Biochemist: The target is Immunity protein 22 from Pedobacter miscanthi, or possibly one domain of it: MKFENKLGKTMYISPTERMKVIHLWMGNTALDEKTYYEYFEQEEKISHFGRNIGLDEEYDEDMIGILPIFEKPVTVQEVLQKKVPIDISSISAAIKAAGQAGINTVNAVFYITDSSITVKEPHQADYNGLSYIGAFKSAL

The starting binder is a nanobody: QVQLQESGGGLVQPGGSLRLSCAASGSISSLWGIGWYRQPPGKQREWVATIFGADTTNYADSVKGRFAISRDNAKNTVYLQMNDLKPEDTAVYYCNALKGARESWGQGTQVTVSS

Structure prediction before any mutation:
């Protein structure tokens, strides 16, 4: 279903179509869990996450995945295979992108499966202690 | 918070087969991924397989070609078909579900492969 704003264009993209792209953040955070999860809180406002990626409205909470902080770092390949809905054809590209950011093991990962999102440039060096790895084909 | 219950474990001879089931208390079509893990006697829990929303499947090397993960959204159930079972497959098998910031675990089902 589509709506157009007279001052600009607003297009509705179906949840199925939005879920075909995954935006991925990975790294090693020193935050405690409470502080780590506060980054994503929206409560009638734009979260710190939303501000960092340039949103002017709340992100869709049905599209985000926020893995618990791991007690021990795991390899990028391991977490992508086990717990991230990234298409298998994109895993090598995601590993390469993480390696270019100096990331070979991680204790934290979050992602959003929403093709309507464009992460604001220039990309920040730090998103809640993590690096933006890129957008990839999802396994959803 | 989805609740998970495993079933289908038991005693089987080497070379045999079992199918495990993981029944979810809610719709699995909204889950990001559902996986199987196992804990062998005296060892740490290890990953076995994961199925994601587009039916993409990933397997641990030790089970590739022998195990198959699948799902039935109408029954809110995920299956692990285990073929050519070996004594080293003996473990408690747990299912695990991912949705948003939440990870849910079942209580486990025992699989014993012994002659």
């Amino acid at each position: 279903m589509k709506f157009e704003n007279k001052l600009g264009k607003t297009m509705y993209i179906s949840p199925t179509e939005r879920m075909k792209v995954i935006h991925l953040w990975m790294g090693n955070t020193a935050l405690d869990e409470k502080t780590y999860y506060e980054y994503f809180e929206q409560e009638e406002k734009i979260s710190h996450f939303g501000r960092n990626i340039g949103l002017d409205e709340e992100y869709d909470e049905d599209m985000i995945g926020i893995l618990p902080i791991f007690e021990k770092p795991v390899t990028v390949q391991e977490v992508l295979q086990k717990k991230v809905p990234i298409d298998i054809s994109s895993i090598s590209a995601a590993i390469k992108a993480a390696g270019q950011a100096g990331i070979n093991t991680v204790n934290a990962v979050f992602y959003i499966t929403d093709s309507s999102i464009t992460v604001k440039e220039p990309h920040q060096a730090d998103y809640n202690g993590l690096s933006y790895i890129g957008a990839f084909k999802s396994a959803l | 918070q989805v609740q998970l219950q495993e079933s289908g474990g038991g005693l089987v001879q080497p070379g045999g087969s079992l199918r495990l089931s993981c029944a979810a208390s809610g719709s699995i079509s909204s889950l990001w991924g559902i996986g199987w893990y196992r804990q062998p006697p005296g060892k740490q829990r290890e990953w076995v397989a994961t199925i994601f929303g587009a039916d993409t499947t990933n397997y641990a090397d030790s089970v590739k070609g022998r195990f198959a993960i699948s799902r039935d959204n109408a029954k809110n159930t995920v299956y692990l078909q285990m073929n050519d079972l070996k004594p080293e497959d003996t473990a408690v098998y747990y299912c695990n579900a991912l949705k948003g910031a939440r990870e849910s675990w079942g209580q486990g089902t025992q699989v014993t492969v012994s002659s």

Where does it sit?

Structural biologist: Over the target's I64 to I66 strand, its Q81 to I88 stretch, and its last residues, A139 and L140. Numbering is sequential along each chain, without an antibody scheme. All structures and outcomes here are computed predictions about the interface, not measurements.

Biochemist: The first trial is A54->N, in the binder's CDR2. The alanine rests against target A139 and L140, with a backbone hydrogen bond to A139. What happens?

Structural biologist: It is expected to enhance affinity greatly and becomes the running best. Asparagine keeps those contacts, and binder G53 gains its own backbone bond to A139. The loop may align better with the target's tail.

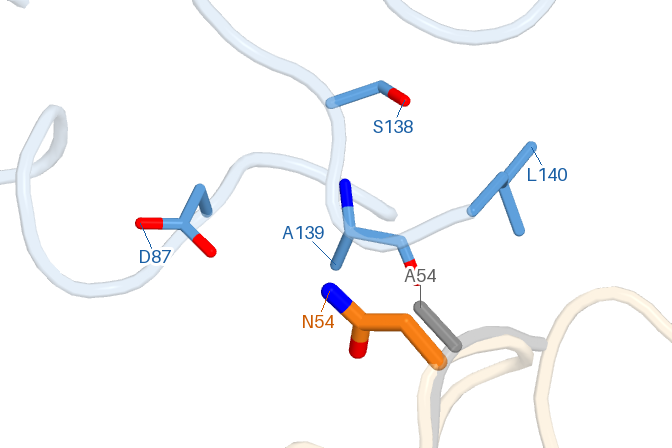
A54->N beside target D87, A139 and L140, with the old side chain gray, the new one orange and target residues blue. The close-ups each come from a single predicted structure, whose polar contacts are dashed; the text goes by what most predictions agree on, which may be fewer bonds.

Biochemist: What about T50->V? That threonine hydrogen-bonds to the backbone of target K82.

Structural biologist: It comes out far behind in the prediction and is dropped. Valine only grazes target Q81, and binder F52 loses contact with target K83. The two side chains are similar in size, so the missing hydroxyl is the likely cause.

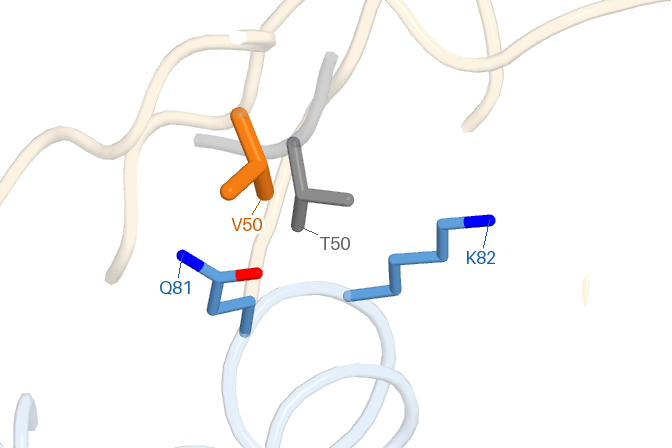
T50->V beside target Q81 and K82.

Biochemist: In CDR3, binder A101 lies against target I66. How does A101->F fare?

Structural biologist: It is computed to be unfavorable, so alanine stays. The ring still touches I66 but finds no new partner, and may be awkward to accommodate beside the strand.

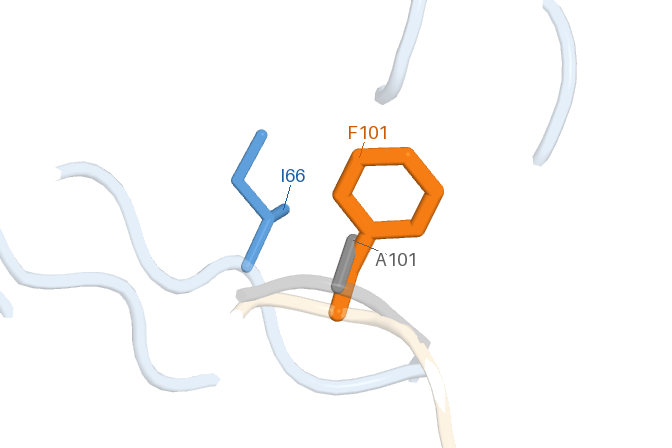
A101->F beside target I66.

Biochemist: And N96->W, where the asparagine has no consistent contact with the target?

Structural biologist: That is predicted to destabilize the complex and is not kept. Both the tryptophan and binder Y37 gain packing against target K83, so the contacts alone don't explain the loss.

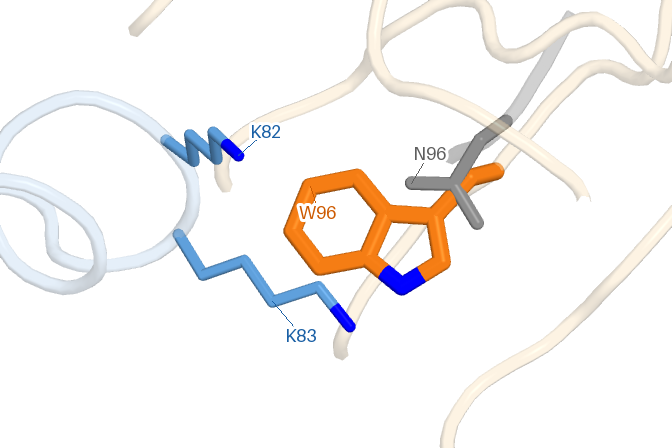
N96->W near target K82 and K83.

Biochemist: What does A101->S do, replacing the alanine beside target I66?

Structural biologist: It comes out ahead in the prediction and is carried forward. Serine keeps the packing and hydrogen-bonds to the backbone of I66. A small hydroxyl plausibly suits the polar backbone groups along a strand's edge.

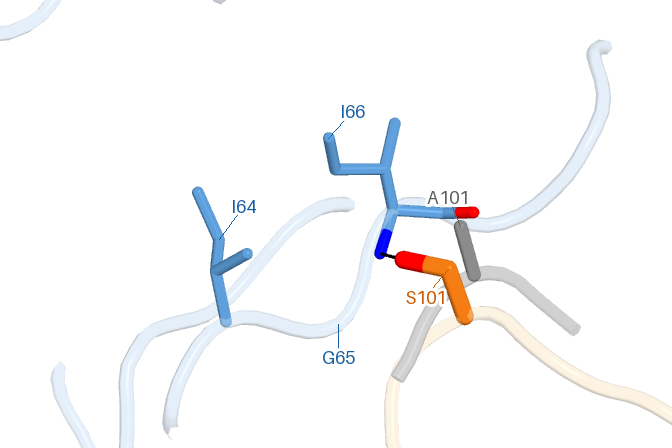
A101->S alongside target I64, G65 and I66.

Biochemist: Binder T50 now packs against target K82 as well as bonding to its backbone. What about T50->Q?

Structural biologist: It is expected to reduce affinity sharply, and threonine stays. The binder cannot be placed reliably, so I can't describe new contacts. Glutamine can donate hydrogen bonds, but may be too long to make this one.

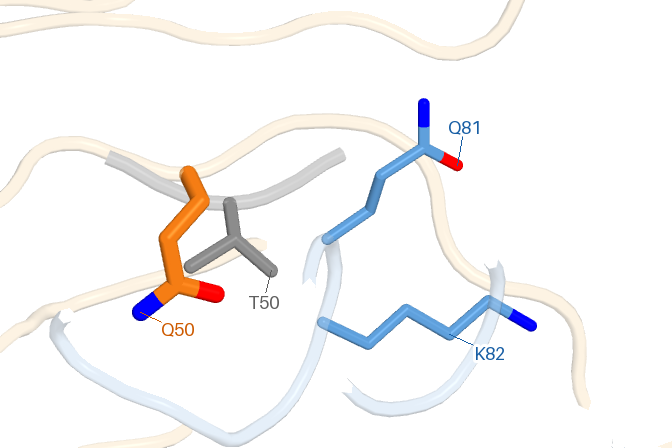
T50->Q with target Q81 and K82.

Biochemist: Next is L98->M/S101->P. The leucine touches target K83, while the serine packs against target I66 and bonds to its backbone.

Structural biologist: The pair is computed to be strongly unfavorable and is discarded. Methionine still meets K83, but proline only brushes target E61 and I64. Proline has no hydrogen-bond donor and restricts the loop, which could matter, though the two edits' effects can't be separated.

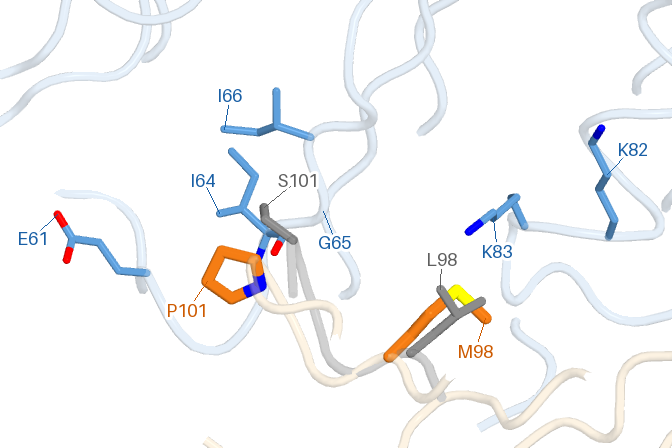
L98->M/S101->P with target E61, I64, I66 and K83.

Biochemist: And G53->L? The glycine makes a backbone-to-backbone bond with target A139.

Structural biologist: It is predicted to stabilize the complex and joins the running best. Leucine keeps the bond and adds contact with target L140. That nonpolar pairing probably outweighs the packing lost between binder W32 and target I64, and between binder F52 and target Q81.

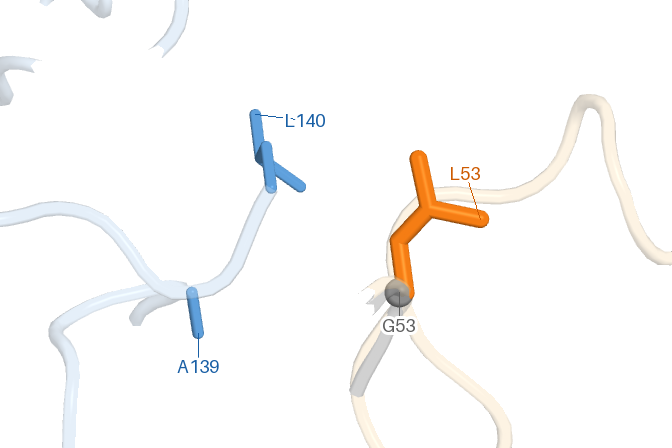
G53->L beside target A139 and L140.

Biochemist: Then comes T56->N/L98->F. The threonine hydrogen-bonds to target D87 and touches I88, and the leucine lies against target K83.

Structural biologist: Together they are expected to enhance affinity, and both are kept. Asparagine touches I88 and bonds to its backbone instead of to D87. Phenylalanine packs against K83, now joined by binder Y37. Meanwhile binder F52 leaves K83, and binder L53 loses its backbone bond to target A139. The new hydrogen bond could help, as could aromatic rings around the lysine, but neither edit can be credited alone.

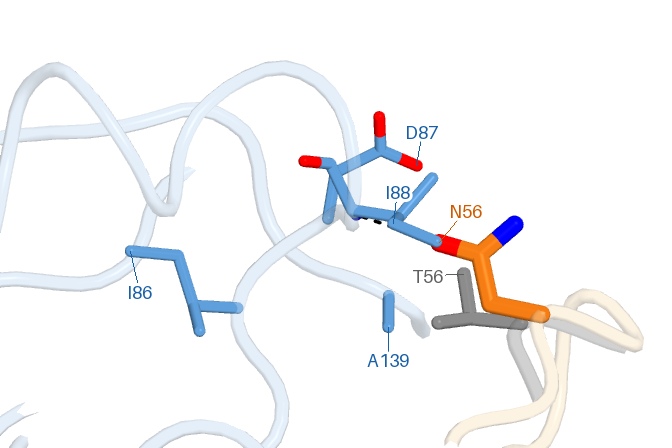
T56->N near target D87, I88 and A139.

Biochemist: Binder F52 now touches target Q81, V84, P85 and A139. What follows from F52->L?

Structural biologist: It comes out about level in the prediction, so phenylalanine stays. Leucine retains only the A139 contact, suggesting that the ring's other contacts add little net benefit.

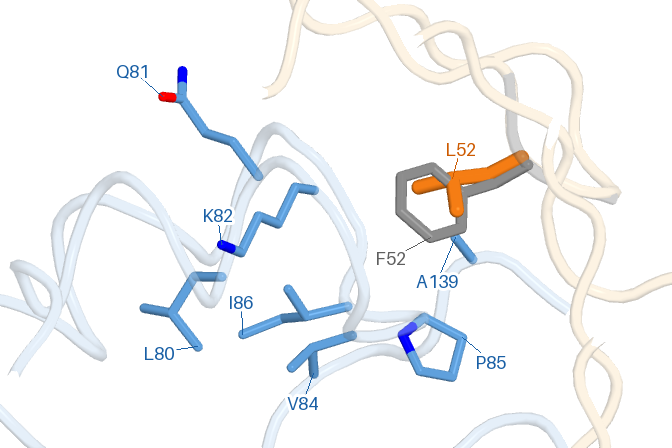
F52->L among target Q81, V84, P85 and A139.

Biochemist: And F52->W, starting from those same phenylalanine contacts?

Structural biologist: That is expected to reduce affinity and is set aside. Tryptophan spans target K82 through P85 and reaches A139, but binder Y37 loses its packing against K83, and binder T50 against K82. The larger ring seems to make contacts at its neighbors' expense.

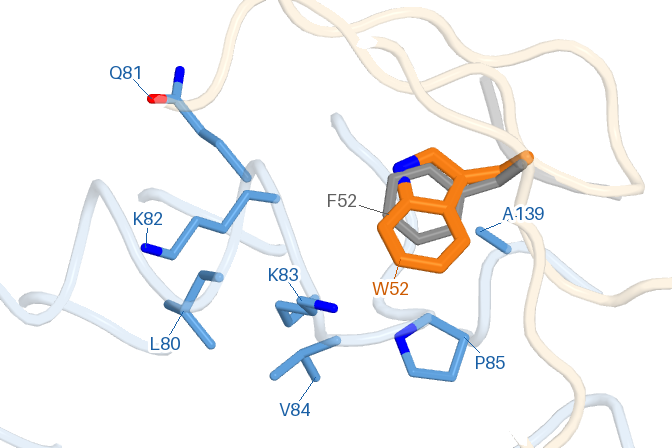
F52->W among target K82, K83, V84, P85 and A139.

Biochemist: What about T50->V/N54->Y? The threonine touches target K82 and bonds to its backbone. The asparagine now hydrogen-bonds to target D87, besides its packing and backbone bond with A139.

Structural biologist: The pair is predicted to destabilize the complex severely, and neither edit is kept. No dependable binding arrangement emerges. Both edits replace short hydrogen-bonding side chains, but valine was already costly alone, so this trial doesn't establish tyrosine's share.

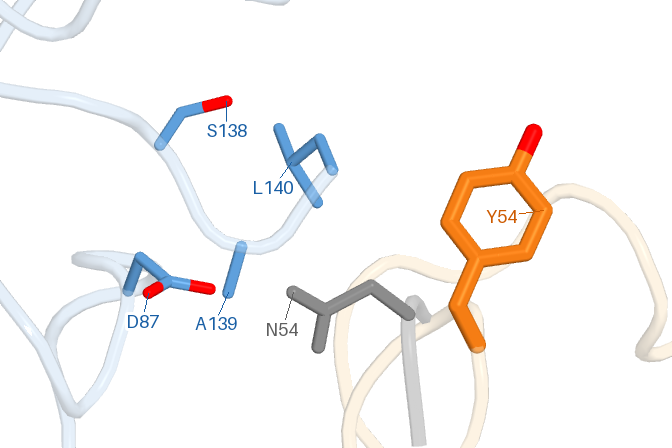
N54->Y, one edit of the pair, with target D87, A139 and L140.

Biochemist: How does F52->Y do, where phenylalanine meets target Q81, V84, P85 and A139?

Structural biologist: It is computed to be roughly neutral, leaving the running best unchanged. Tyrosine keeps that packing and adds hydrogen bonds to the target backbone from Q81 through V84. Those bonds may only repay the cost of taking its hydroxyl out of water.

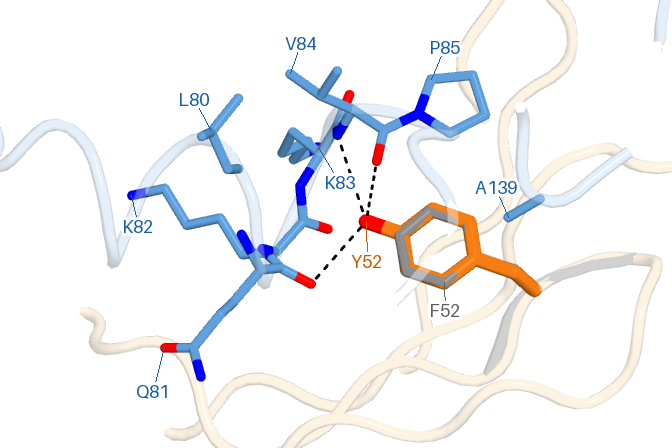
F52->Y beside target Q81 through P85 and A139.

Biochemist: And N54->Y alone, replacing the asparagine that bonds to target D87 and A139?

Structural biologist: It comes out far behind in the prediction, so asparagine stays. Tyrosine leans on target L140 but makes neither bond, and binder N56 loses its bond to the backbone of target I88. The bulky ring probably disturbs the polar contacts along this part of CDR2.

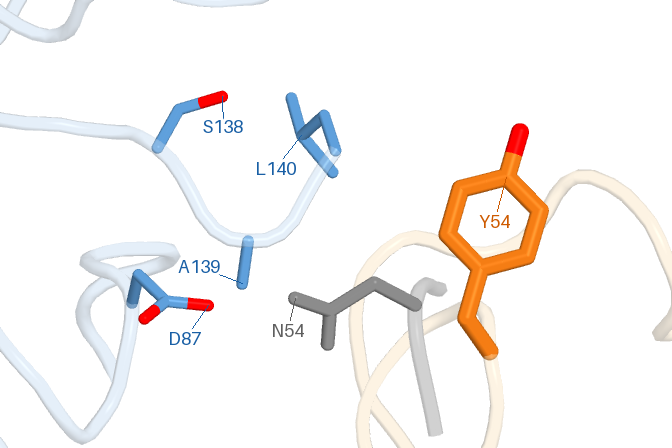
N54->Y near target D87, S138, A139 and L140.

Biochemist: Binder S101 hydrogen-bonds to the backbone of target I66. What does S101->I do?

Structural biologist: Predicted affinity is about the same, and serine stays. Isoleucine gives up the bond but lies along target I64, G65 and I66, so broader packing apparently compensates.

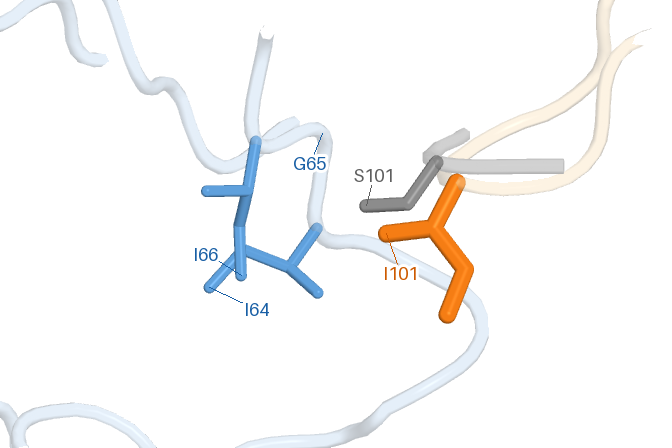
S101->I alongside target I64, G65 and I66.

Biochemist: In CDR1, binder W32 nestles against target M19, M63, Y111 and L140. What about W32->I?

Structural biologist: It is computed to be highly unfavorable and is dropped. Isoleucine touches target P85 and L140 but misses the methionines and Y111, while binder Y37 loses contact with target K83. This largely hydrophobic patch probably needs the reach and broad face of tryptophan.

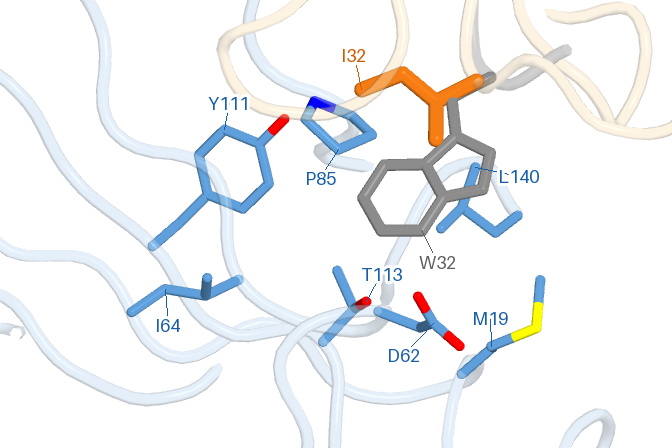
W32->I among target M19, P85, Y111 and L140.

Biochemist: And S101->R, again replacing the serine bonded to target I66?

Structural biologist: It comes out about even in the prediction and isn't adopted. Arginine packs against target I64 and I66, and its backbone bonds to that of I64. This looks like another comparable way to engage the strand.

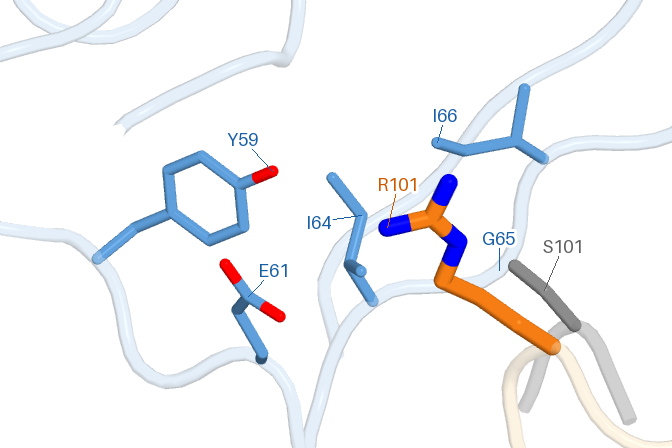
S101->R near target E61, I64 and I66.

Biochemist: What about T57->N? That threonine only skims target I88.

Structural biologist: Affinity is expected to be essentially unchanged, so threonine stays. Asparagine makes similarly faint contact with I88, and the position is probably too peripheral for this swap to matter.

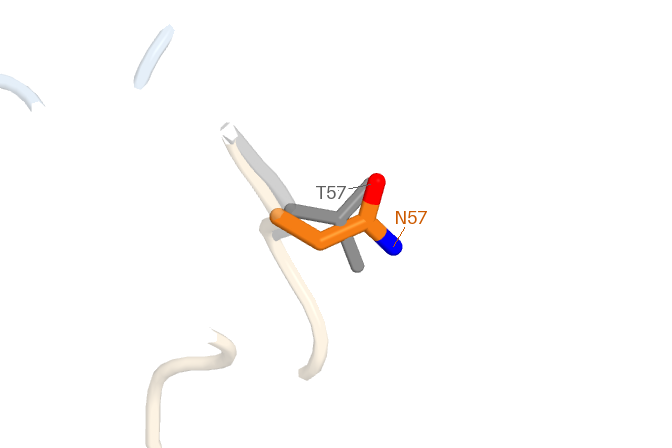
T57->N, with no target residue close enough to be drawn.

Biochemist: Which design is best overall?

Structural biologist: The one carrying G53->L/A54->N/T56->N/L98->F/A101->S. It comes out far ahead of the start in the prediction, with a confidently modelled interface. Its sequence is: QVQLQESGGGLVQPGGSLRLSCAASGSISSLWGIGWYRQPPGKQREWVATIFLNDNTNYADSVKGRFAISRDNAKNTVYLQMNDLKPEDTAVYYCNAFKGSRESWGQGTQVTVSS

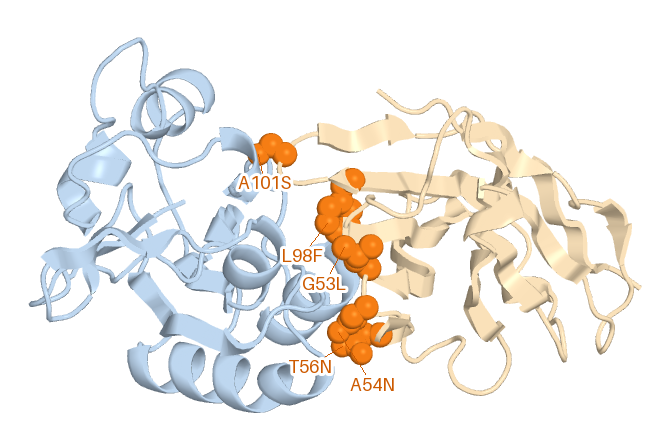
The final complex, with the target pale blue, the binder pale orange and side chains that differ from the start as orange spheres.

Biochemist: So what does this target want from a binder?

Structural biologist: The predictions favor short polar side chains at key CDR2 positions: binder T50 bonding to the backbone of target K82, and binder N54 engaging target D87 and A139. They also favor tryptophan at binder 32 against target M19, M63 and Y111, and leucine at binder 53 against target L140. Binder N56 and F98 are supported as a pair.

In the model, binder Y37 and F98 pack against target K83, while binder N96 hydrogen-bonds to it and binder E103 supplies a salt bridge. Binder W47 and N58 meet target Q81, though no trial varies them.

There is latitude at binder 52, where phenylalanine, leucine and tyrosine fare alike, and at binder 101, where serine, isoleucine and arginine do. In the binder, the predictions disfavor valine or glutamine at 50, isoleucine at 32, tyrosine at 54, tryptophan at 52 or 96, and phenylalanine at 101. Added bulk seems especially costly where it displaces existing hydrogen bonds.